The target was a winged helix-turn-helix domain from Haloferacales.

Target sequence: MYNPTNRSLGPLSGDAYEILLTAIEPSEGIAPEKALGNLREEGFSDGDAEFAIERLLLRGYLYEVDGELFITERAGSSSE

Starting antibody Fv, with heavy (HC) and light (LC) chains each numbered sequentially: VH: QVQLQESGPGLVKPSETLSLTCTVSGGSNIFSDVLWGWIRQPPGKGLEWIGSINEDGITFYNPSLKSRVTISVDTSKNQFSLKMNSMTAADTAVYYCARDQLLVTFSSGLKVIGFFDYWGQGTLVTVSS VL: QSALTQPPSVSGAPGQRVAISCTGSSASMGPGSSVHWYQQLPRTAPKLLIYGSSNRPSGVPDRFSGSQSGTSASLVITGLQPEDEADYFCQSLGSEPMLRVFGTGTKVTVL

Structure prediction before any mutation:
Amino acid sequence: MYNPTNRSLGPLSGDAYEILLTAIEPSEGIAPEKALGNLREEGFSDGDAEFAIERLLLRGYLYEVDGELFITERAGSSSE
Amino acid sequence: QVQLQESGPGLVKPSETLSLTCTVSGGSNIFSDVLWGWIRQPPGKGLEWIGSINEDGITFYNPSLKSRVTISVDTSKNQFSLKMNSMTAADTAVYYCARDQLLVTFSSGLKVIGFFDYWGQGTLVTVSS
Amino acid sequence: QSALTQPPSVSGAPGQRVAISCTGSSASMGPGSSVHWYQQLPRTAPKLLIYGSSNRPSGVPDRFSGSQSGTSASLVITGLQPEDEADYFCQSLGSEPMLRVFGTGTKVTVL
């Protein structure tokens, strides 16, 4: 069984994840429009930014609570 | 068509560990872009989500159970598993595995929804001496 | 964990309309939350009936419909049939990461 973080995202979503890791503090939320804006500032088209965020959510690298996006904490077994 | 089947012992002694496996079939890339969940239902009572896992091993747990639950995945065998420590009579329930489908839209701002679209048949686990 | 509140039972004659409420708090059914519904026939697994508050999966009859307003959602069955006699559960996302919160369940009886 793997204990993965940042695995197998593909180039677009992987790049987006690294950008958002620097923009979002652990355990703090970010508005989706600000997250999209951060990606656009790094050269993503609107469509690519939305696709990347969707992929990160589907793959569990991000989660959403009350309209804000959060980085999923590593290690699955604790809220560190 | 996606099918899920729970397997494991139906009887567990108090204080011991429950170990269940869910085998998933019915397609290729069956583990991609979804989560896989465990839900339980005490006899005659409601449903309680235990936790979910994705193909990368990223897990989310019900906070009320997190301290004694571990969910794992083995995509090479099309399986995911539940271990629950320190079982008591209160843990007697039918245990279900299910596909945890997540949908994301941006049309009216970001919206994320999650629901269970395919369920296993369930397996009764009784905790008794 | 807070459960979503549902009436314990509702009943109707064949052909009638019944409605099942599902009420939460902001912690269990906040603004922007979607509600899903499951049908559970006796001694069977739950089956997805409605997702995203009002969408029917393929194969679910159009006599089942769902709606949501605020912290309250409703499942409506029109043209009630004997085979609709089952337990019905609502479900939403809670305020913890990915937390699934289920309703207390409603038994529908067909008279």

All structures and outcomes here were computed, and none was measured in an experiment.

## Mutant 1: HC F60L, HC Y61F

This pair ranked far lower than the starting design, which stayed as the template, the best design so far. In CDR-H2, HC F60 had rested against target Y63 and T72, while HC Y61 made no lasting contact. The mutant could not be placed reliably on the target. Losing the F60 ring was a plausible cause, though neither swap was tested alone.

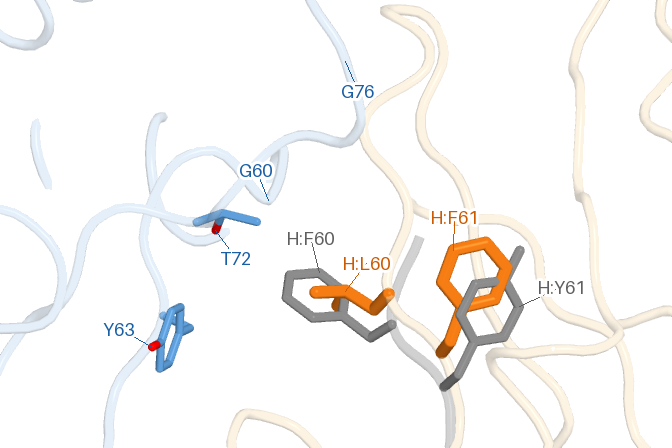
HC F60L and Y61F near target Y63 and T72, with old side chains gray, new ones orange and target residues blue. Throughout, dashed lines are the polar contacts of just the one model drawn; the text goes by what most predictions agree on, which may be fewer bonds.

## Mutant 2: HC L110I, HC K111P

These CDR-H3 swaps ranked lower. HC L110 had filled a hydrophobic patch at target P32, L57 and L69, which isoleucine failed to hold. Proline touched target P32 where lysine had made no steady contact, but the pose moved and CDR-H2 lost its packing on target Y61 and Y63. Either swap could have reshaped the loop.

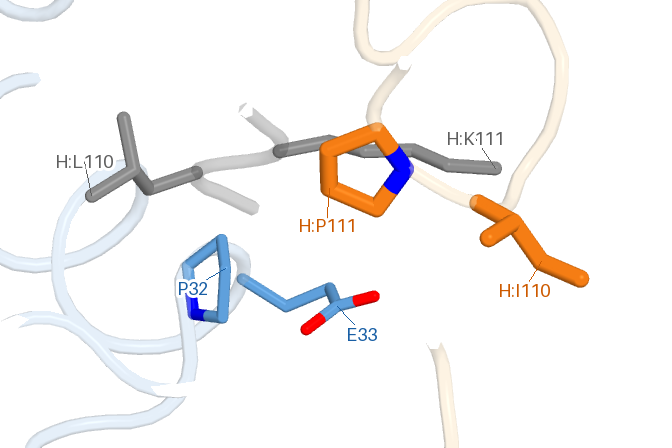
HC L110I and K111P near target P32 and E33, with the old binder laid onto the new pose.

## Mutant 3: HC L102F

This CDR-H3 swap ranked far lower. Leucine had sat against target L58, and phenylalanine reached L57 too. However, the binder shifted, separating HC I58 from target G60 and Y61, and HC F60 from Y63. The ring was probably too bulky to fit without moving its surroundings.

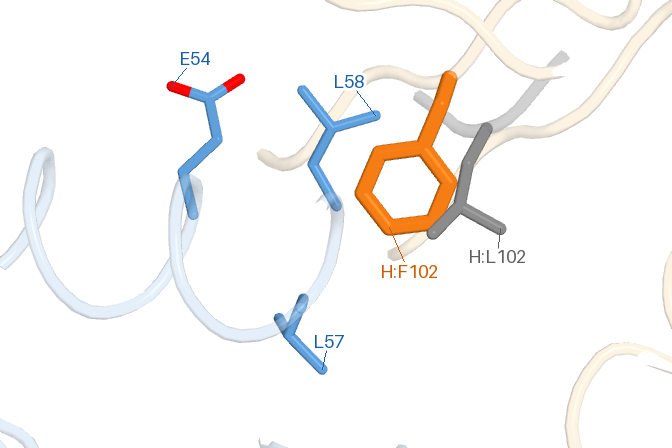
HC L102F beside target E54, L57 and L58.

## Mutant 4: HC T59V, HC F60L

The mutant ranked far below the template. HC T59 had only grazed target G76, while HC F60 lay on Y63 and T72. Again no dependable pose emerged. F60L was common to both mutants that behaved this way, strengthening the suspicion that the aromatic ring mattered.

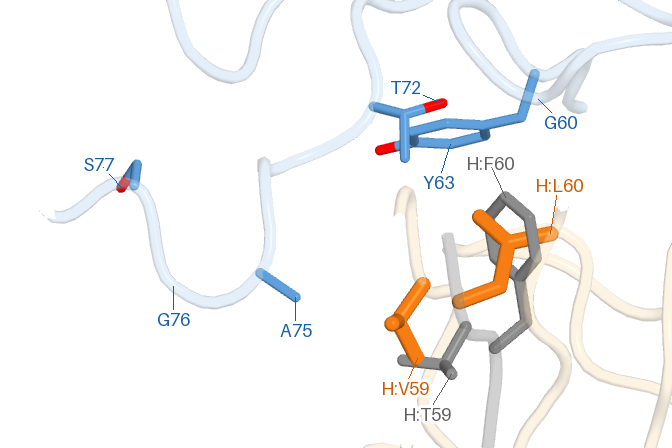
HC T59V and F60L near target Y63, T72 and G76.

## Mutant 5: LC S28N, LC S95G

The ranking stayed about level, and the template was kept. LC position 28, in CDR-L1, had no steady contact as either residue. LC position 95, in CDR-L3, brushed target V65 both before and after, so little changed at the interface.

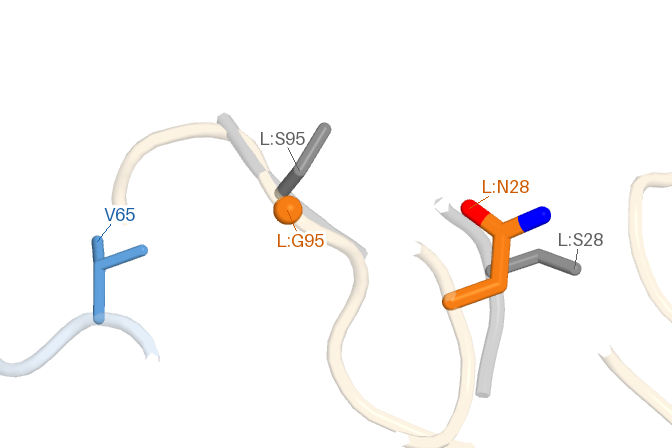
LC S28N and S95G, shown with target V65.

## Mutant 6: HC Y61I

This swap ranked about the same and was not adopted. Neither side chain engaged the target steadily. Nearby, HC E55 gained packing on target R59 and HC D56 a hydrogen bond to S8, without evident benefit. The tolerance here further implicated F60L in mutant 1.

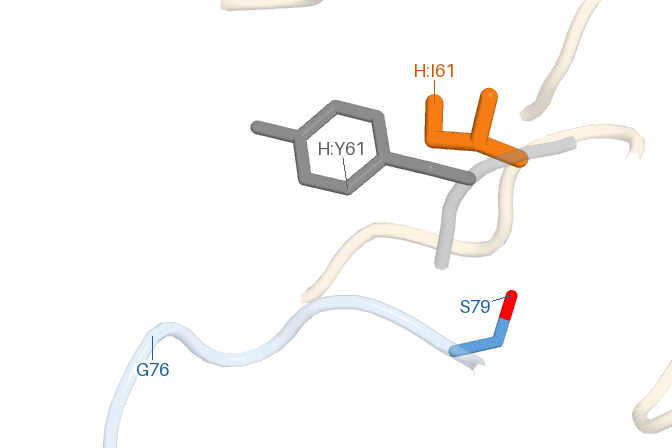
HC Y61I near target G76 and S79.

## Mutant 7: HC L102I, LC P97E

Together these ranked far lower. HC I102 still met target L58, and LC E97, in CDR-L3, still met Y63. Yet the pose changed, and despite new polar contacts from CDR-H2, HC I58 left target G60 and HC F60 left Y63. Altered branching or the loss of proline's rigidity could have been responsible.

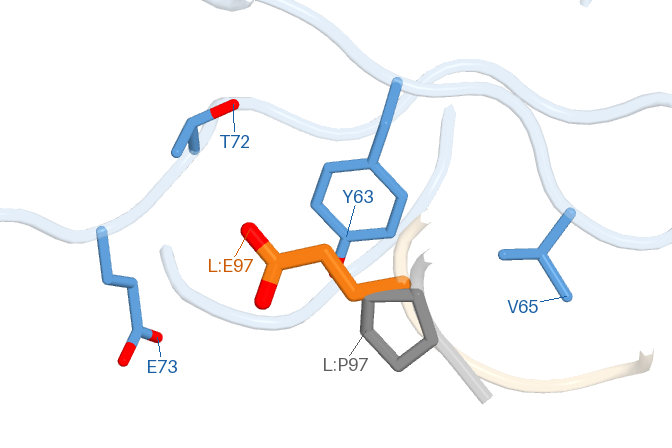
LC P97E near target Y63, V65 and T72.

## Mutant 8: HC F106W, LC S95N

This pair ranked higher and became the template. In CDR-H3, HC F106 had packed against target E50 and I53. Tryptophan extended to P32, L36 and E54, and hydrogen-bonded to E54 and the E50 backbone. LC N95 skimmed target D66 as well as V65. The larger ring, with its NH donor, offered a tempting explanation, but the swaps were not separated.

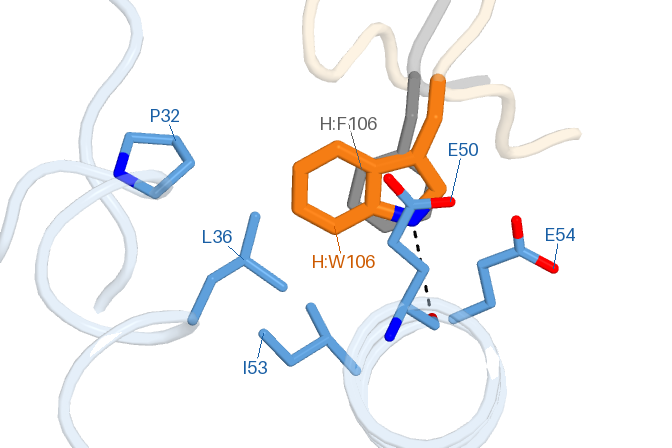
HC F106W among target P32, L36, E50, I53 and E54.

## Mutant 9: HC L102Q

Glutamine ranked lower than the new template. It traded packing on target L58 for a hydrogen bond to that residue's backbone, while HC W106 lost target P32 and its bond to the E50 backbone. Taken with the earlier variants, this suggested that the site preferred both the shape and the nonpolar character of leucine.

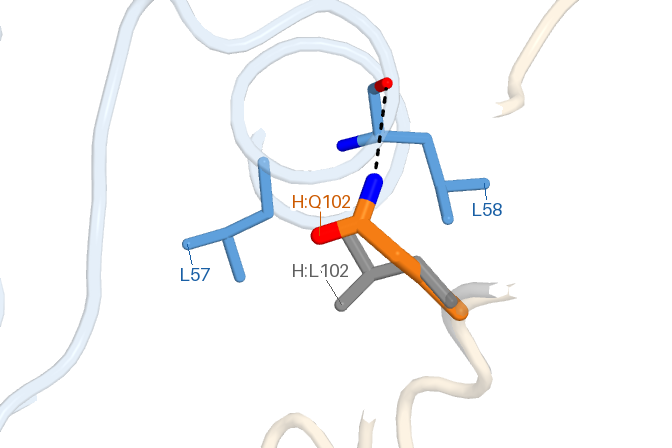
HC L102Q beside target L57 and L58.

## Mutant 10: LC P97T

Threonine here ranked far lower. Proline had packed against target Y63, whereas its replacement only brushed Y63 and V65. HC W106 also lost its P32 and E50 backbone contacts. Proline stacks well on aromatic rings and restrains a loop, and losing it may also have hurt mutant 7.

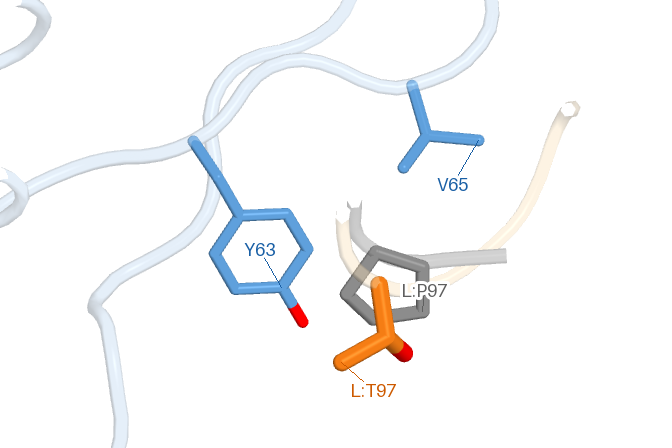
LC P97T beside target Y63 and V65.

## Mutant 11: HC D33W, LC P31Y

The template held, as this pair ranked lower. In CDR-H1, a salt bridge from HC D33 to target R55 gave way to tryptophan packing on R55, L58 and R59. In CDR-L1, LC Y31 newly reached target D66, with packing and a backbone hydrogen bond. The added contact apparently did not offset losing the charge pair and the hold of HC W106 on target E54.

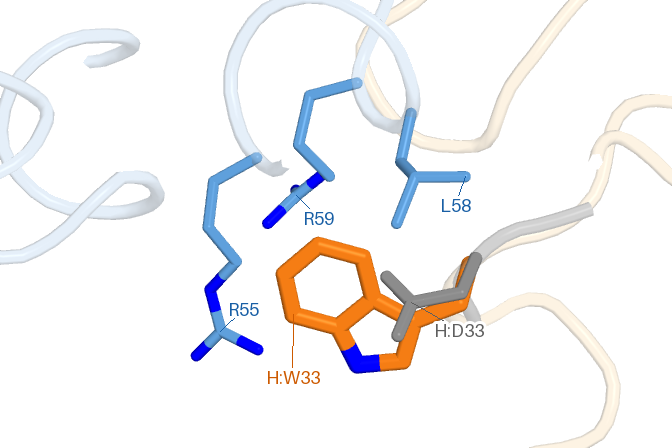
HC D33W beside target R55, L58 and R59.

## Mutant 12: HC D56E, HC I58V

These conservative CDR-H2 swaps ranked lower. Glutamate kept the salt bridge to target R59 and added one to R74. But where isoleucine had packed on target G60, Y61 and R74, the shorter valine only grazed G60, T72 and R74. The lost packing may have outweighed the extra charge pairing.

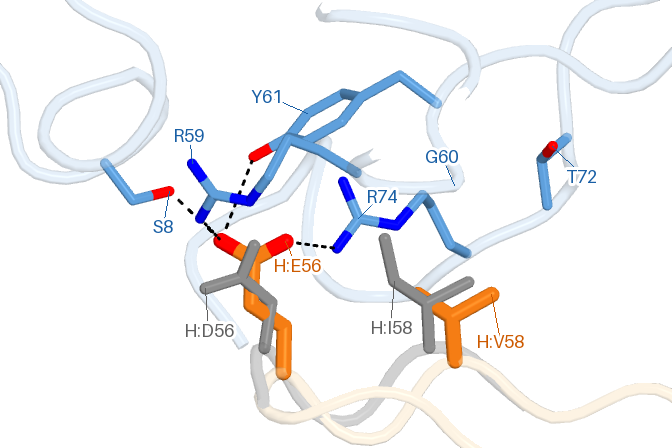
HC D56E and I58V near target R59, G60, Y61 and R74.

## Mutant 13: HC V112A

Trimming this CDR-H3 residue ranked lower. Valine had lain against target L57 and E64, while alanine offered only a backbone hydrogen bond to E64. HC W106 again lost its P32 and E50 backbone contacts, suggesting that the valine helped seat the loop.

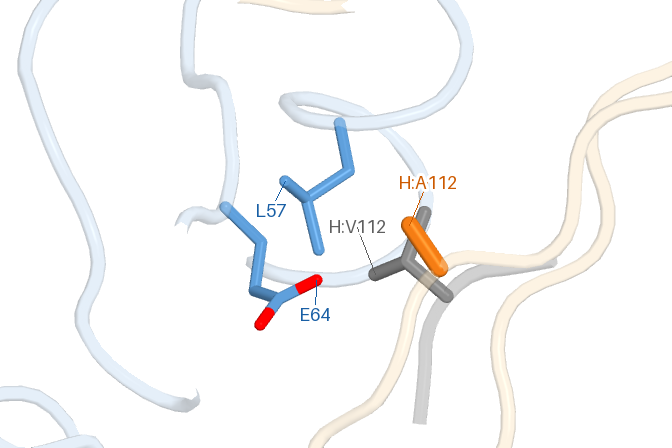
HC V112A beside target L57 and E64.

## Mutant 14: LC E96G

Glycine ranked higher and was carried into the template. Both residues merely brushed target V65 from CDR-L3, so the contacts did not explain the gain. Removing a negative charge near target E64 and D66, or freeing the backbone next to LC P97, might have helped.

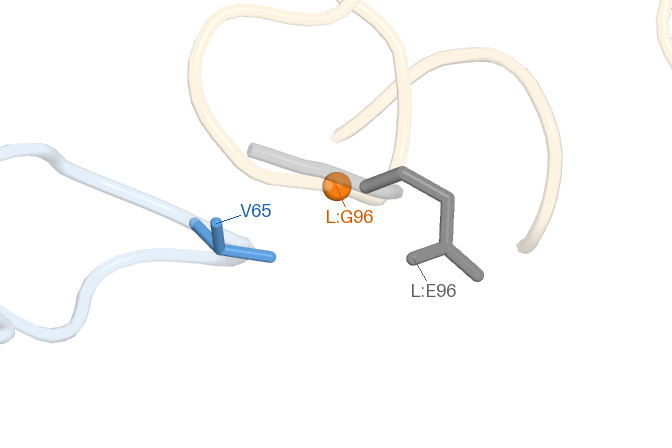
LC E96G near target V65.

## Mutant 15: HC V104P

This CDR-H3 swap ranked far lower. Valine had covered target E54, L57 and L58, but proline missed L57. The pose shifted, and HC W106 lost target P32, L36 and the E50 backbone bond. Proline's restricted backbone probably distorted the loop along this helix.

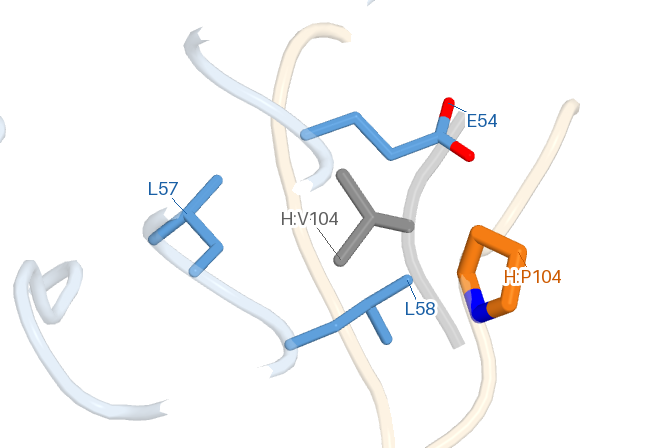
HC V104P beside target E54, L57 and L58.

## Mutant 16: HC N54T, HC W106F

The combination ranked higher and became the template. In CDR-H2, threonine kept asparagine's hydrogen bond to the target R59 backbone and added packing on R59, which HC E55 also engaged through packing and a salt bridge. The restored HC F106 touched only target E50 and I53. Tryptophan's wider reach was therefore dispensable in this setting, though neither swap could be credited alone.

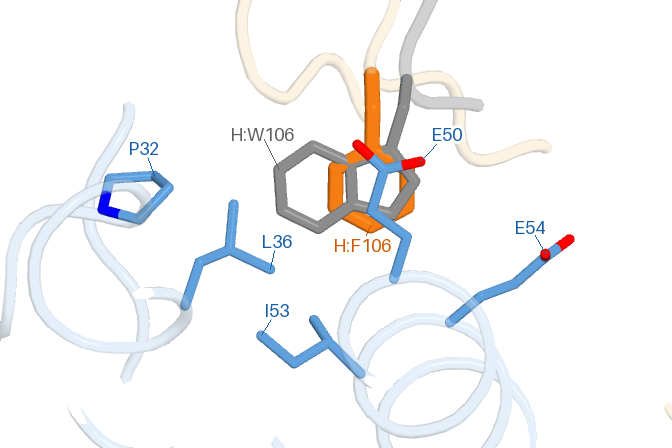
HC W106F among target P32, L36, E50, I53 and E54.

## The final design

Mutant 16 was the best overall, ranking far higher than the start with a confidently predicted interface. It carried HC N54T, LC S95N and LC E96G, with HC position 106 back to phenylalanine.

Final sequence: VH: QVQLQESGPGLVKPSETLSLTCTVSGGSNIFSDVLWGWIRQPPGKGLEWIGSITEDGITFYNPSLKSRVTISVDTSKNQFSLKMNSMTAADTAVYYCARDQLLVTFSSGLKVIGFFDYWGQGTLVTVSS VL: QSALTQPPSVSGAPGQRVAISCTGSSASMGPGSSVHWYQQLPRTAPKLLIYGSSNRPSGVPDRFSGSQSGTSASLVITGLQPEDEADYFCQSLGNGPMLRVFGTGTKVTVL

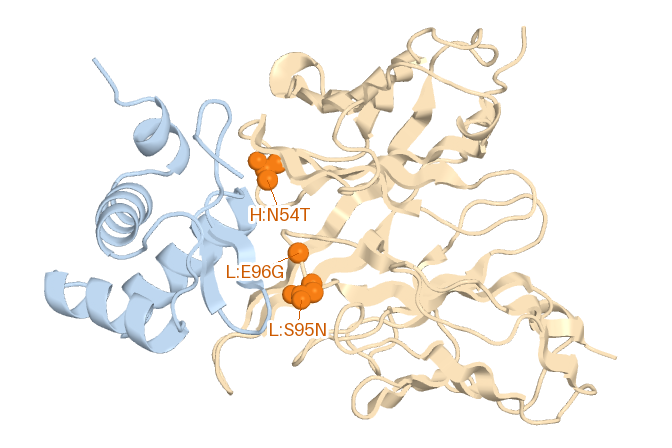
The final complex, with the target pale blue, the binder pale orange and side chains that differ from the start as orange spheres.

## What this target wanted

The predictions favored closely fitted hydrophobic side chains in CDR-H3. HC L102 and V104 lay along target E54, L57 and L58, with an aromatic at HC 106 over E50 and I53. HC L110 covered target P32 and L69, and HC V112 rested on E64.

Target Y63 appeared to be another anchor, best served by the rings of HC F60 and LC P97, with LC M98 alongside. Next to it, the full length of HC I58 suited target G60, Y61 and R74. Around target R59, the favored design combined threonine at HC 54 with acidic HC E55 and D56. HC D33 remained, though it ended up against target L58 without its original salt bridge. At the edge, glycine was preferred to glutamate at LC 96.

The predictions disfavored changing HC L102, replacing LC P97, shrinking HC V112 and placing proline at HC 104. Paired swaps also cautioned against smaller residues at HC 58 and 60, tryptophan at HC 33, and disturbing HC 110 and 111. Extra local contacts often came with a lower rank when packing elsewhere was lost.